The target is the molybdopterin synthase sulfur carrier subunit from Betaproteobacteria.

Target sequence: MKIQLRFFAALREKLGVSQESIDIPDDIKTIDDLKNYLCKRNALWSEVLAGNQVIRCALNQVMVDSSTPLSDDAEVAFFPPVTGG

Starting minibinder sequence: MELLIIVEDVSYEKYIRYMRELLRRFSDIGHILSYMIEGNKASIYVKIEKDRISLMALYDEARGEILIVLSEPENFEEREKVMKIMNEVLSQ

The predicted pose of the binder on its target:
Amino acid sequence: MKIQLRFFAALREKLGVSQESIDIPDDIKTIDDLKNYLCKRNALWSEVLAGNQVIRCALNQVMVDSSTPLSDDAEVAFFPPVTGG
Amino acid sequence: MELLIIVEDVSYEKYIRYMRELLRRFSDIGHILSYMIEGNKASIYVKIEKDRISLMALYDEARGEILIVLSEPENFEEREKVMKIMNEVLSQ
Repeated sequence: MKIQLRFFAALREKLGVSQESIDIPDDIKTIDDLKNYLCKRNALWSEVLAGNQVIRCALNQVMVDSSTPLSDDAEVAFFPPVTGG
Repeated sequence: MELLIIVEDVSYEKYIRYMRELLRRFSDIGHILSYMIEGNKASIYVKIEKDRISLMALYDEARGEILIVLSEPENFEEREKVMKIMNEVLSQ
């Protein structure tokens, strides 16, 4: 399954990655699963994407919760809360 | 429903023009409850006839991109007006 990743604001700054096209195993089903998969890259990714921090996500430009299923060729964006800065 | 809108290839000056034009256009269709256009952040809160909308924007200078979170009006006619404004301003 191919996913287009986008990172914005502080997440982009901390990770040093703004966008990435990845191939993920088909058993990665939801945005939560995807976050966990990315956390396995190294300690930095785990720290930035850890589930205790509030991270907003969008699937194909629609704001969704992280239990939302992925689809092939989807764009998944991660960013901190924009409100209340 | 909230939408994420990404606008690419935008200079800081163009970002500021877009936010000020959106503010002007929204003031034509509703009452501006509050707004901020400062640095790399902007917000616009508007009371339209039946609904309120919020627009929040973050400008990513390193990528030349605007990240916009827009709350859509529930009323169909107001939603069409808002989306028309968004499309017209951001396509300039």

All structures and changes in binding described here are computed predictions, and none has been checked by measurement.

Round 1 makes Arg63→Asn in a binder loop, giving a far better predicted binder that becomes the parent sequence. The starting design cannot be placed reliably on the target, whereas Asn63 lies against target Arg12 and hydrogen bonds to it. The mutation probably relieves repulsion between two arginines while supplying a compact polar partner.

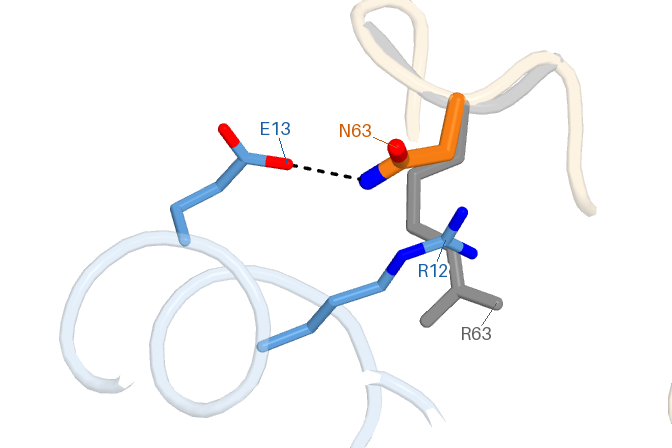
Arg63→Asn by target Arg12 and Glu13, binders superposed, with the old side chain gray, the new one orange and target residues blue. Dashes in these pictures mark polar contacts in a single prediction; the text counts only contacts that most of the models share.

Round 2 tries Asn63→Asp, and predicted binding is reduced. Aspartate still touches target Arg12, with a salt bridge replacing the hydrogen bond. Its charge may be unwelcome so close to target Glu13, and the parent sequence keeps Asn63.

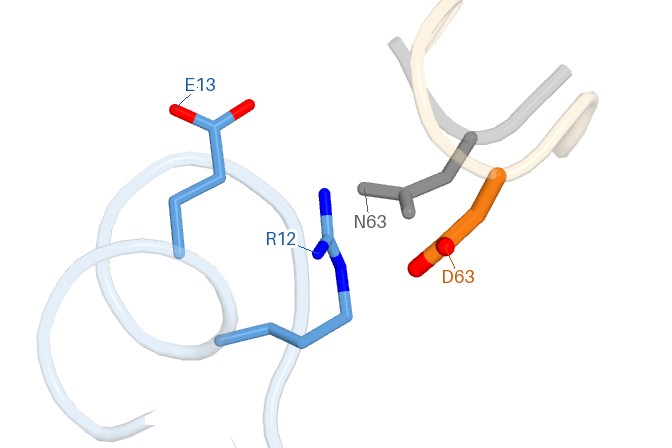
Asn63→Asp with target Arg12 and Glu13.

In round 3, Leu4→Val in the binder's first strand is predicted to weaken binding greatly. Leu4 rests on target Ala58, Gln61 and Phe79 and pairs its backbone with that of Gln61. The valine variant has no dependable binding mode, perhaps because the shorter side chain cannot fill this largely hydrophobic patch. Leu4 stays.

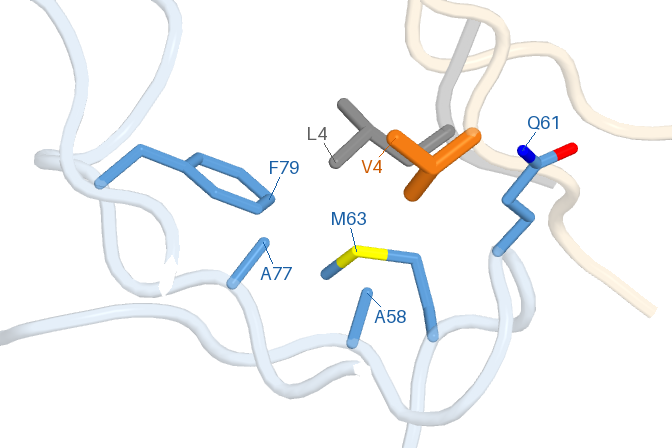
Leu4→Val with target Ala58, Gln61, Met63, Ala77 and Phe79.

Round 4 tests Val69→Leu in the fifth strand, which is far inferior by the score and is dropped. Val69 fits against target Met63 and Val82, but with leucine the binder's placement becomes uncertain. Both residues are hydrophobic, so the likely problem is leucine's size or shape.

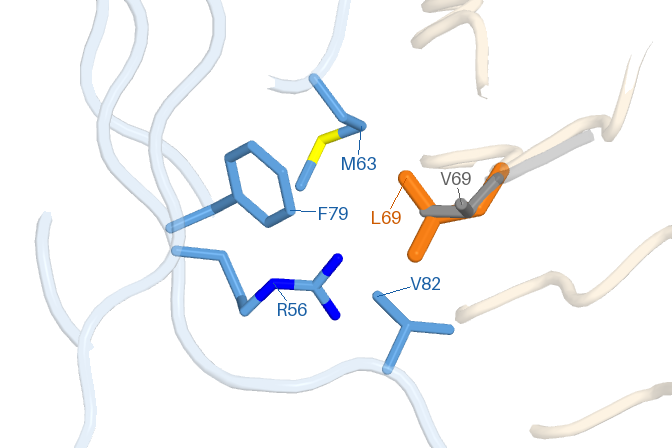
Val69→Leu with target Arg56, Met63, Phe79 and Val82.

Round 5 combines Leu3→Tyr in the first strand with Asp60→Ala in the fourth. Predicted binding is improved, and both join the parent sequence. Leu3 only grazes the target, while Tyr3 settles against target Val62. Ala60 gives up the aspartate's hydrogen bond to the backbone of target Ala9 but stays in contact with that residue.

Elsewhere, binder Glu65 picks up a hydrogen bond to the same Ala9 backbone, and binder Lys41 and Ala62 reach target Gly84 and Glu13, respectively. Better packing or the removal of a partly buried charge could each help, but their contributions cannot be separated.

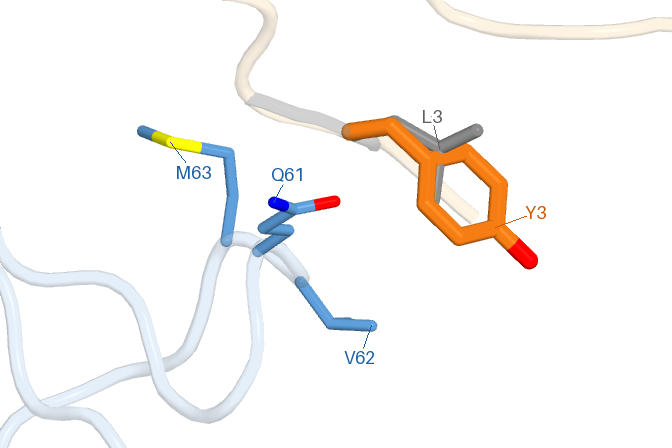
Leu3→Tyr with target Gln61, Val62 and Met63.

Round 6 makes Met56→Ala in the fourth strand and leaves predicted binding essentially unchanged. Alanine touches target Val82 and Thr83 as methionine does, although binder Lys41 loses contact with target Gly84. The long side chain appears to add little. The parent sequence retains Met56.

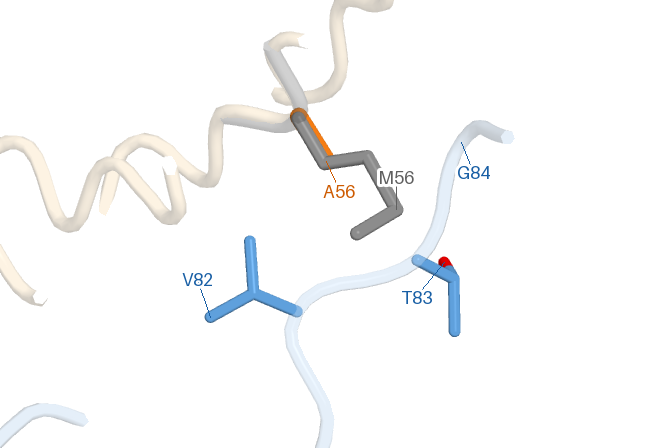
Met56→Ala with target Val82, Thr83 and Gly84.

Round 7 pairs Met56→Leu with Asn63→Ile, producing a poorer predicted binder, so neither is kept. Leu56 adds target Gly84 to the methionine's contacts. Ile63 spreads from target Arg12 onto Glu13, which binder Ala62 no longer touches. A hydrophobic residue beside two charged side chains is a plausible cost, though that mutation is not tested alone.

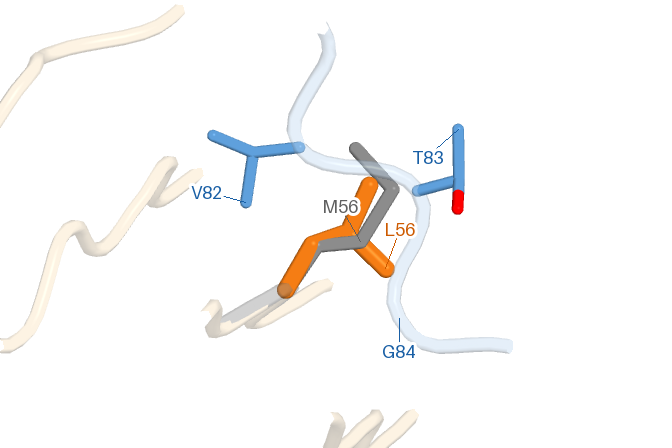
Met56→Leu with target Val82, Thr83 and Gly84.

In round 8, Leu58→Asp in the fourth strand is predicted to stabilize the complex and enters the parent sequence. Aspartate preserves the leucine's contact with target Val82 and adds hydrogen bonds to the backbone of target Thr83 and Gly84. Binder Lys41 also gains a hydrogen bond to Thr83, while binder Met56 moves off Val82. The target's C-terminal tail exposes backbone amides, which a carboxylate can satisfy and leucine cannot, and this probably explains the gain.

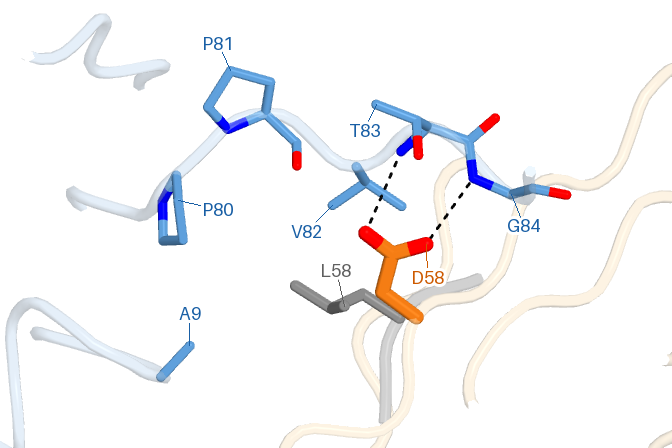
Leu58→Asp with target Ala9 and Pro80 through Gly84.

Round 9 introduces Met36→Tyr in the second strand and Lys41→Thr in the third. The pair is inferior by the score and is set aside. Tyr36 meets target Gly85 as methionine does. Thr41 remains against target Gly84 and Gly85 but lacks the lysine's hydrogen bond to Thr83. Binder Ser43 and Asp58 form new hydrogen bonds to the tail, and binder Met56 shifts from Thr83 to Gly84. Losing the lysine may outweigh these additions, but the tyrosine could also contribute.

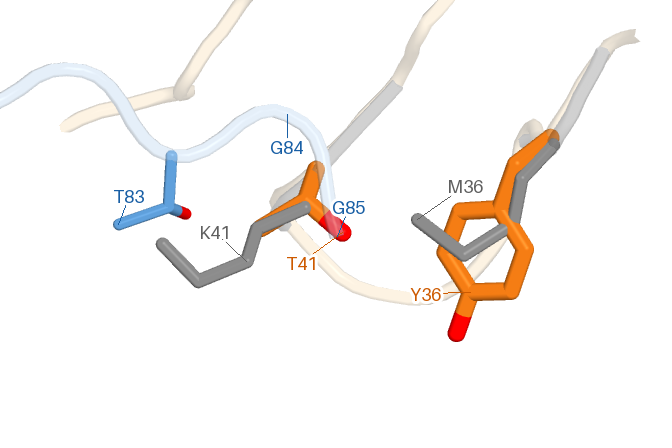
Lys41→Thr and Met36→Tyr with target Thr83, Gly84 and Gly85.

Round 10 tries Met56→Ser, which is about level with the parent sequence by the score and is not adopted. Methionine leans on target Thr83, whereas serine hardly reaches the tail, suggesting that this contact is dispensable.

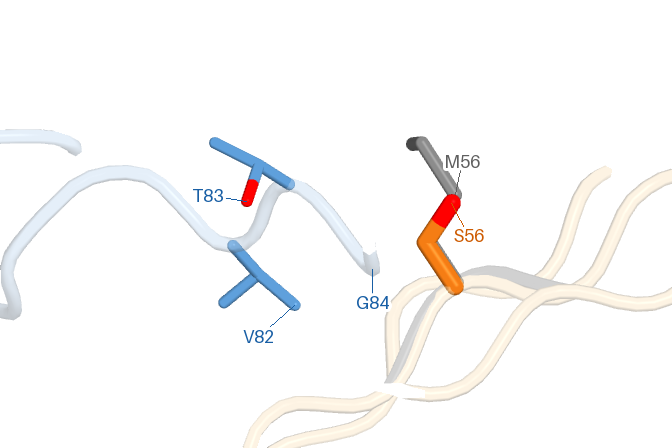
Met56→Ser with target Val82, Thr83 and Gly84.

Round 11 makes Glu65→Asn in the fifth strand, and predicted binding is sharply reduced. Glu65 lies along target Arg12, forms a salt bridge with it and hydrogen bonds to the backbone of target Ala9. The shorter, neutral asparagine only brushes target Phe8 and Arg12, and binder Leu67 loses its contact with Ala9. Charge and reach both seem useful here, and Glu65 stays.

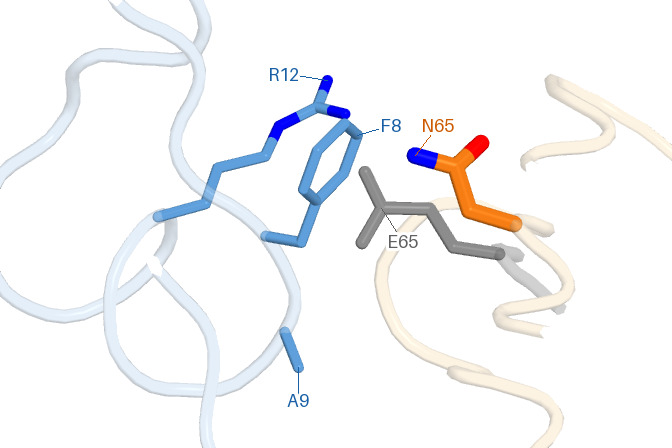
Glu65→Asn with target Phe8, Ala9 and Arg12.

With Met36→Ile in round 12, predicted binding is about the same, and the parent sequence stands. Isoleucine largely gives up the methionine's contact with target Gly85. Binder Ser43 gains a hydrogen bond to the backbone of target Gly84, while binder Glu65 loses its packing against target Arg12. These changes may be minor or may offset one another.

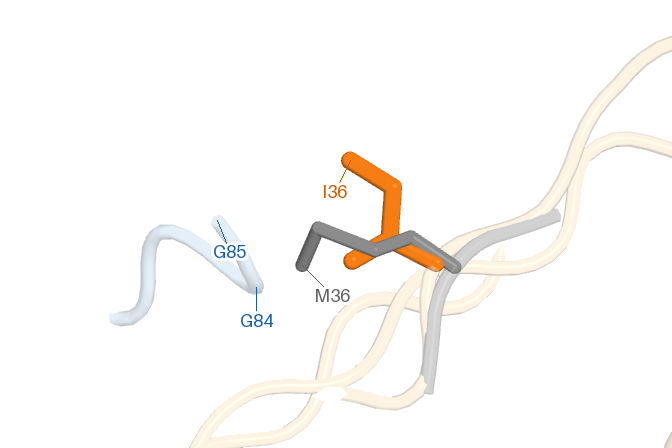
Met36→Ile with target Gly84 and Gly85.

Round 13 tests Leu4→Lys, which is predicted to destabilize the complex severely and is discarded. Leucine covers target Ala58 and Phe79 beside its backbone bond to target Gln61, whereas lysine yields no reliable arrangement of the two chains. Burying a charge there is probably costly. Together with the valine result, this suggests that the site needs both hydrophobicity and sufficient length.

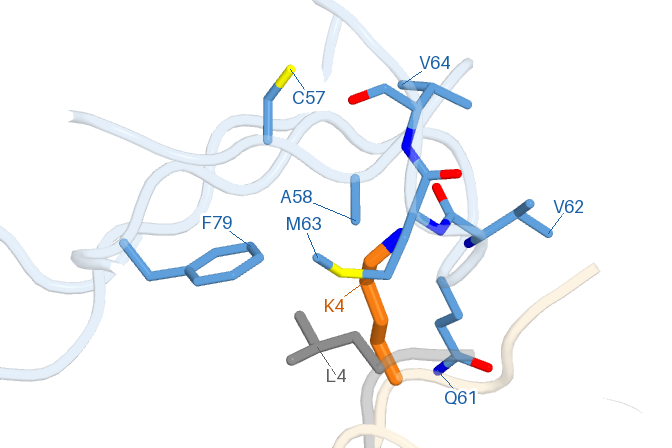
Leu4→Lys, superposed on the parent complex, with target residues including Ala58, Gln61, Met63 and Phe79.

In round 14, Met1→Gln at the binder's N-terminus gives a comparable predicted binder. Methionine touches target Val62 and glutamine scarcely does, so this peripheral contact appears to matter little. Met1 is retained.

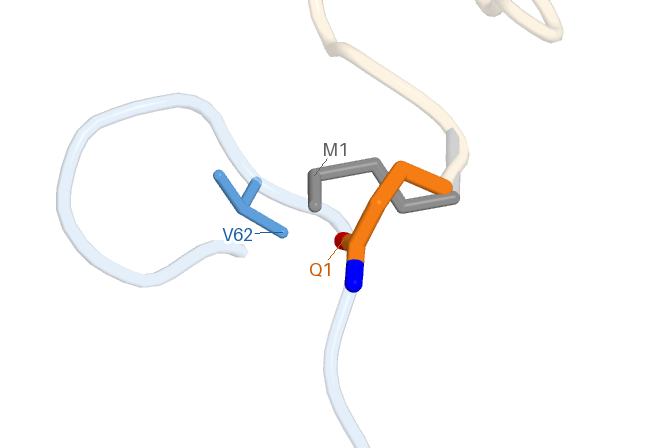
Met1→Gln with target Val62.

Round 15 combines Lys41→Thr with Asp58→Arg. The result is a far poorer predicted binder, and neither mutation carries forward. Arg58 still touches target Val82 but trades the backbone hydrogen bonds at target Thr83 and Gly84 for one at Pro81. Thr41 loses the lysine's hold on the tail, and binder Met36 leaves target Gly85. Arginine cannot accept hydrogen bonds as aspartate does, which may loosen the tail, although the outcome belongs to the pair.

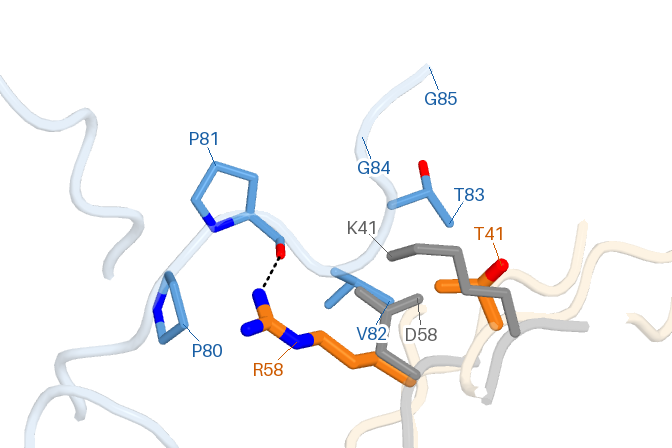
Asp58→Arg and Lys41→Thr with target Pro80 through Gly85.

Round 16 makes Met36→Ser along with Leu67→Tyr in the fifth strand. Together they are predicted to weaken binding markedly and are dropped. Ser36 has no lasting contact with the target. Leu67 sits among target Phe8, Ala9, Phe79 and Val82, while tyrosine keeps only Phe8 and Ala9 and hydrogen bonds to the latter's backbone.

Binder Ala60 and Glu65 lose their respective contact and hydrogen bond with Ala9, and binder Ala62 leaves target Glu13. A new backbone bond between binder Ala42 and target Gly84 does not compensate. Tyrosine may be too bulky and polar for this hydrophobic site, but its effect is not isolated from the serine's.

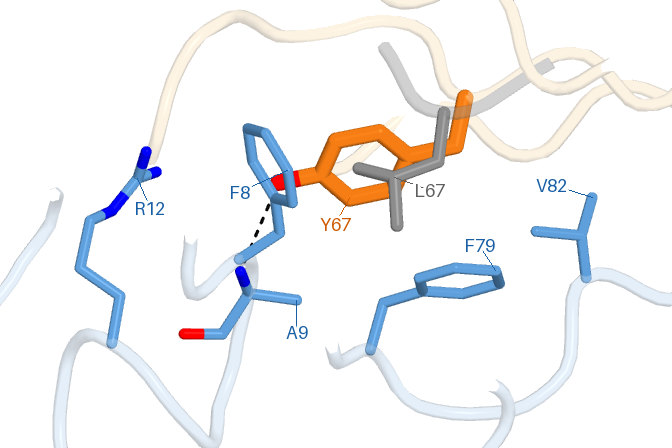
Leu67→Tyr with target Phe8, Ala9, Arg12, Phe79 and Val82.

Round 17 tries Met56→Thr, with no appreciable change in predicted binding. Either side chain rests on target Thr83, consistent with a tolerant position, and the parent sequence is left as it is.

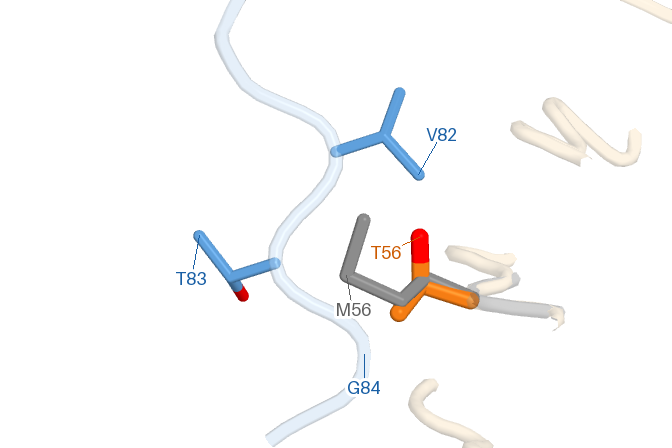
Met56→Thr with target Val82, Thr83 and Gly84.

In round 18, Lys41→Gln is far inferior by the score, so Lys41 stays. Glutamine keeps the hydrogen bond to target Thr83 and the contacts with Gly84 and Gly85, and binder Asn63 gains a hydrogen bond to target Glu13. The contacts therefore do not explain the result. One possibility is that the lysine's charge complements the target's C-terminal carboxylate or binder Asp58.

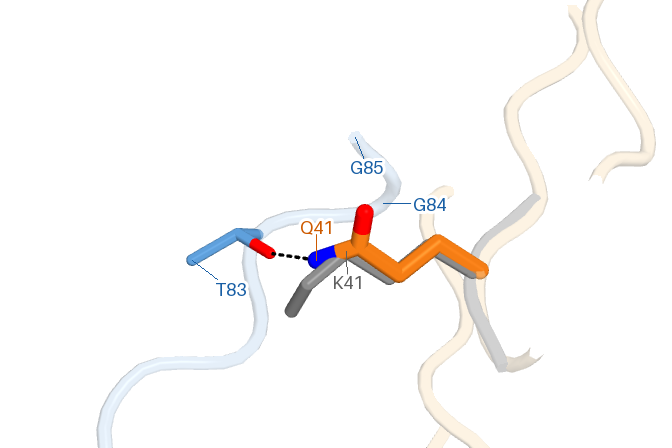
Lys41→Gln with target Thr83, Gly84 and Gly85.

The best design is the parent sequence from round 8, a far better predicted binder than the start, with a confidently modelled interface. It carries Leu3→Tyr, Leu58→Asp, Asp60→Ala and Arg63→Asn.

Final sequence: MEYLIIVEDVSYEKYIRYMRELLRRFSDIGHILSYMIEGNKASIYVKIEKDRISLMADYAEANGEILIVLSEPENFEEREKVMKIMNEVLSQ

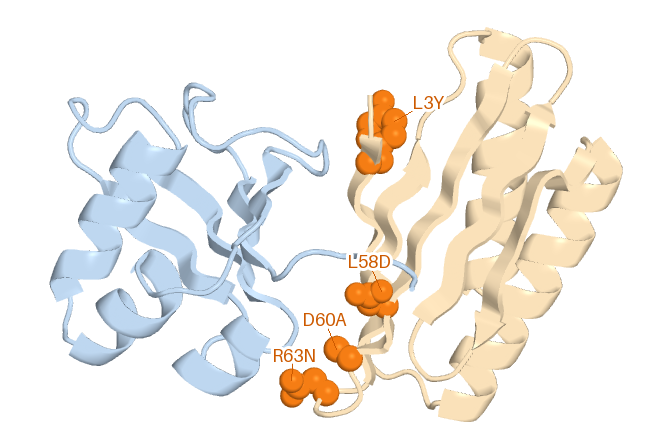
The final complex, with the target pale blue, the binder pale orange and side chains that differ from the start as orange spheres.

The predictions favor a binder that pairs its first strand with the target backbone, through Glu2 to target Met63 and Leu4 to target Gln61, next to a closely fitted hydrophobic center. That center has Leu4 on target Ala58 and Phe79, Val69 on target Met63 and Val82, and Leu67 among target Phe8, Ala9, Phe79 and Val82. They disfavor a shorter or charged residue at binder position 4, a larger one at 69 and, less certainly, tyrosine at 67.

Around the center, the predictions favor specific polar partners. Target Arg12 is best met by glutamate at binder position 65 and neutral asparagine at 63, where both charged alternatives fare worse. The target's tail is best held by aspartate at binder position 58 and lysine at 41, and every tested replacement of that lysine, alone or paired, comes with weaker predicted binding. Binder Tyr3 and Ala60 are favored as a pair, while the single mutations tried at binder positions 1, 36 and 56 make little predicted difference.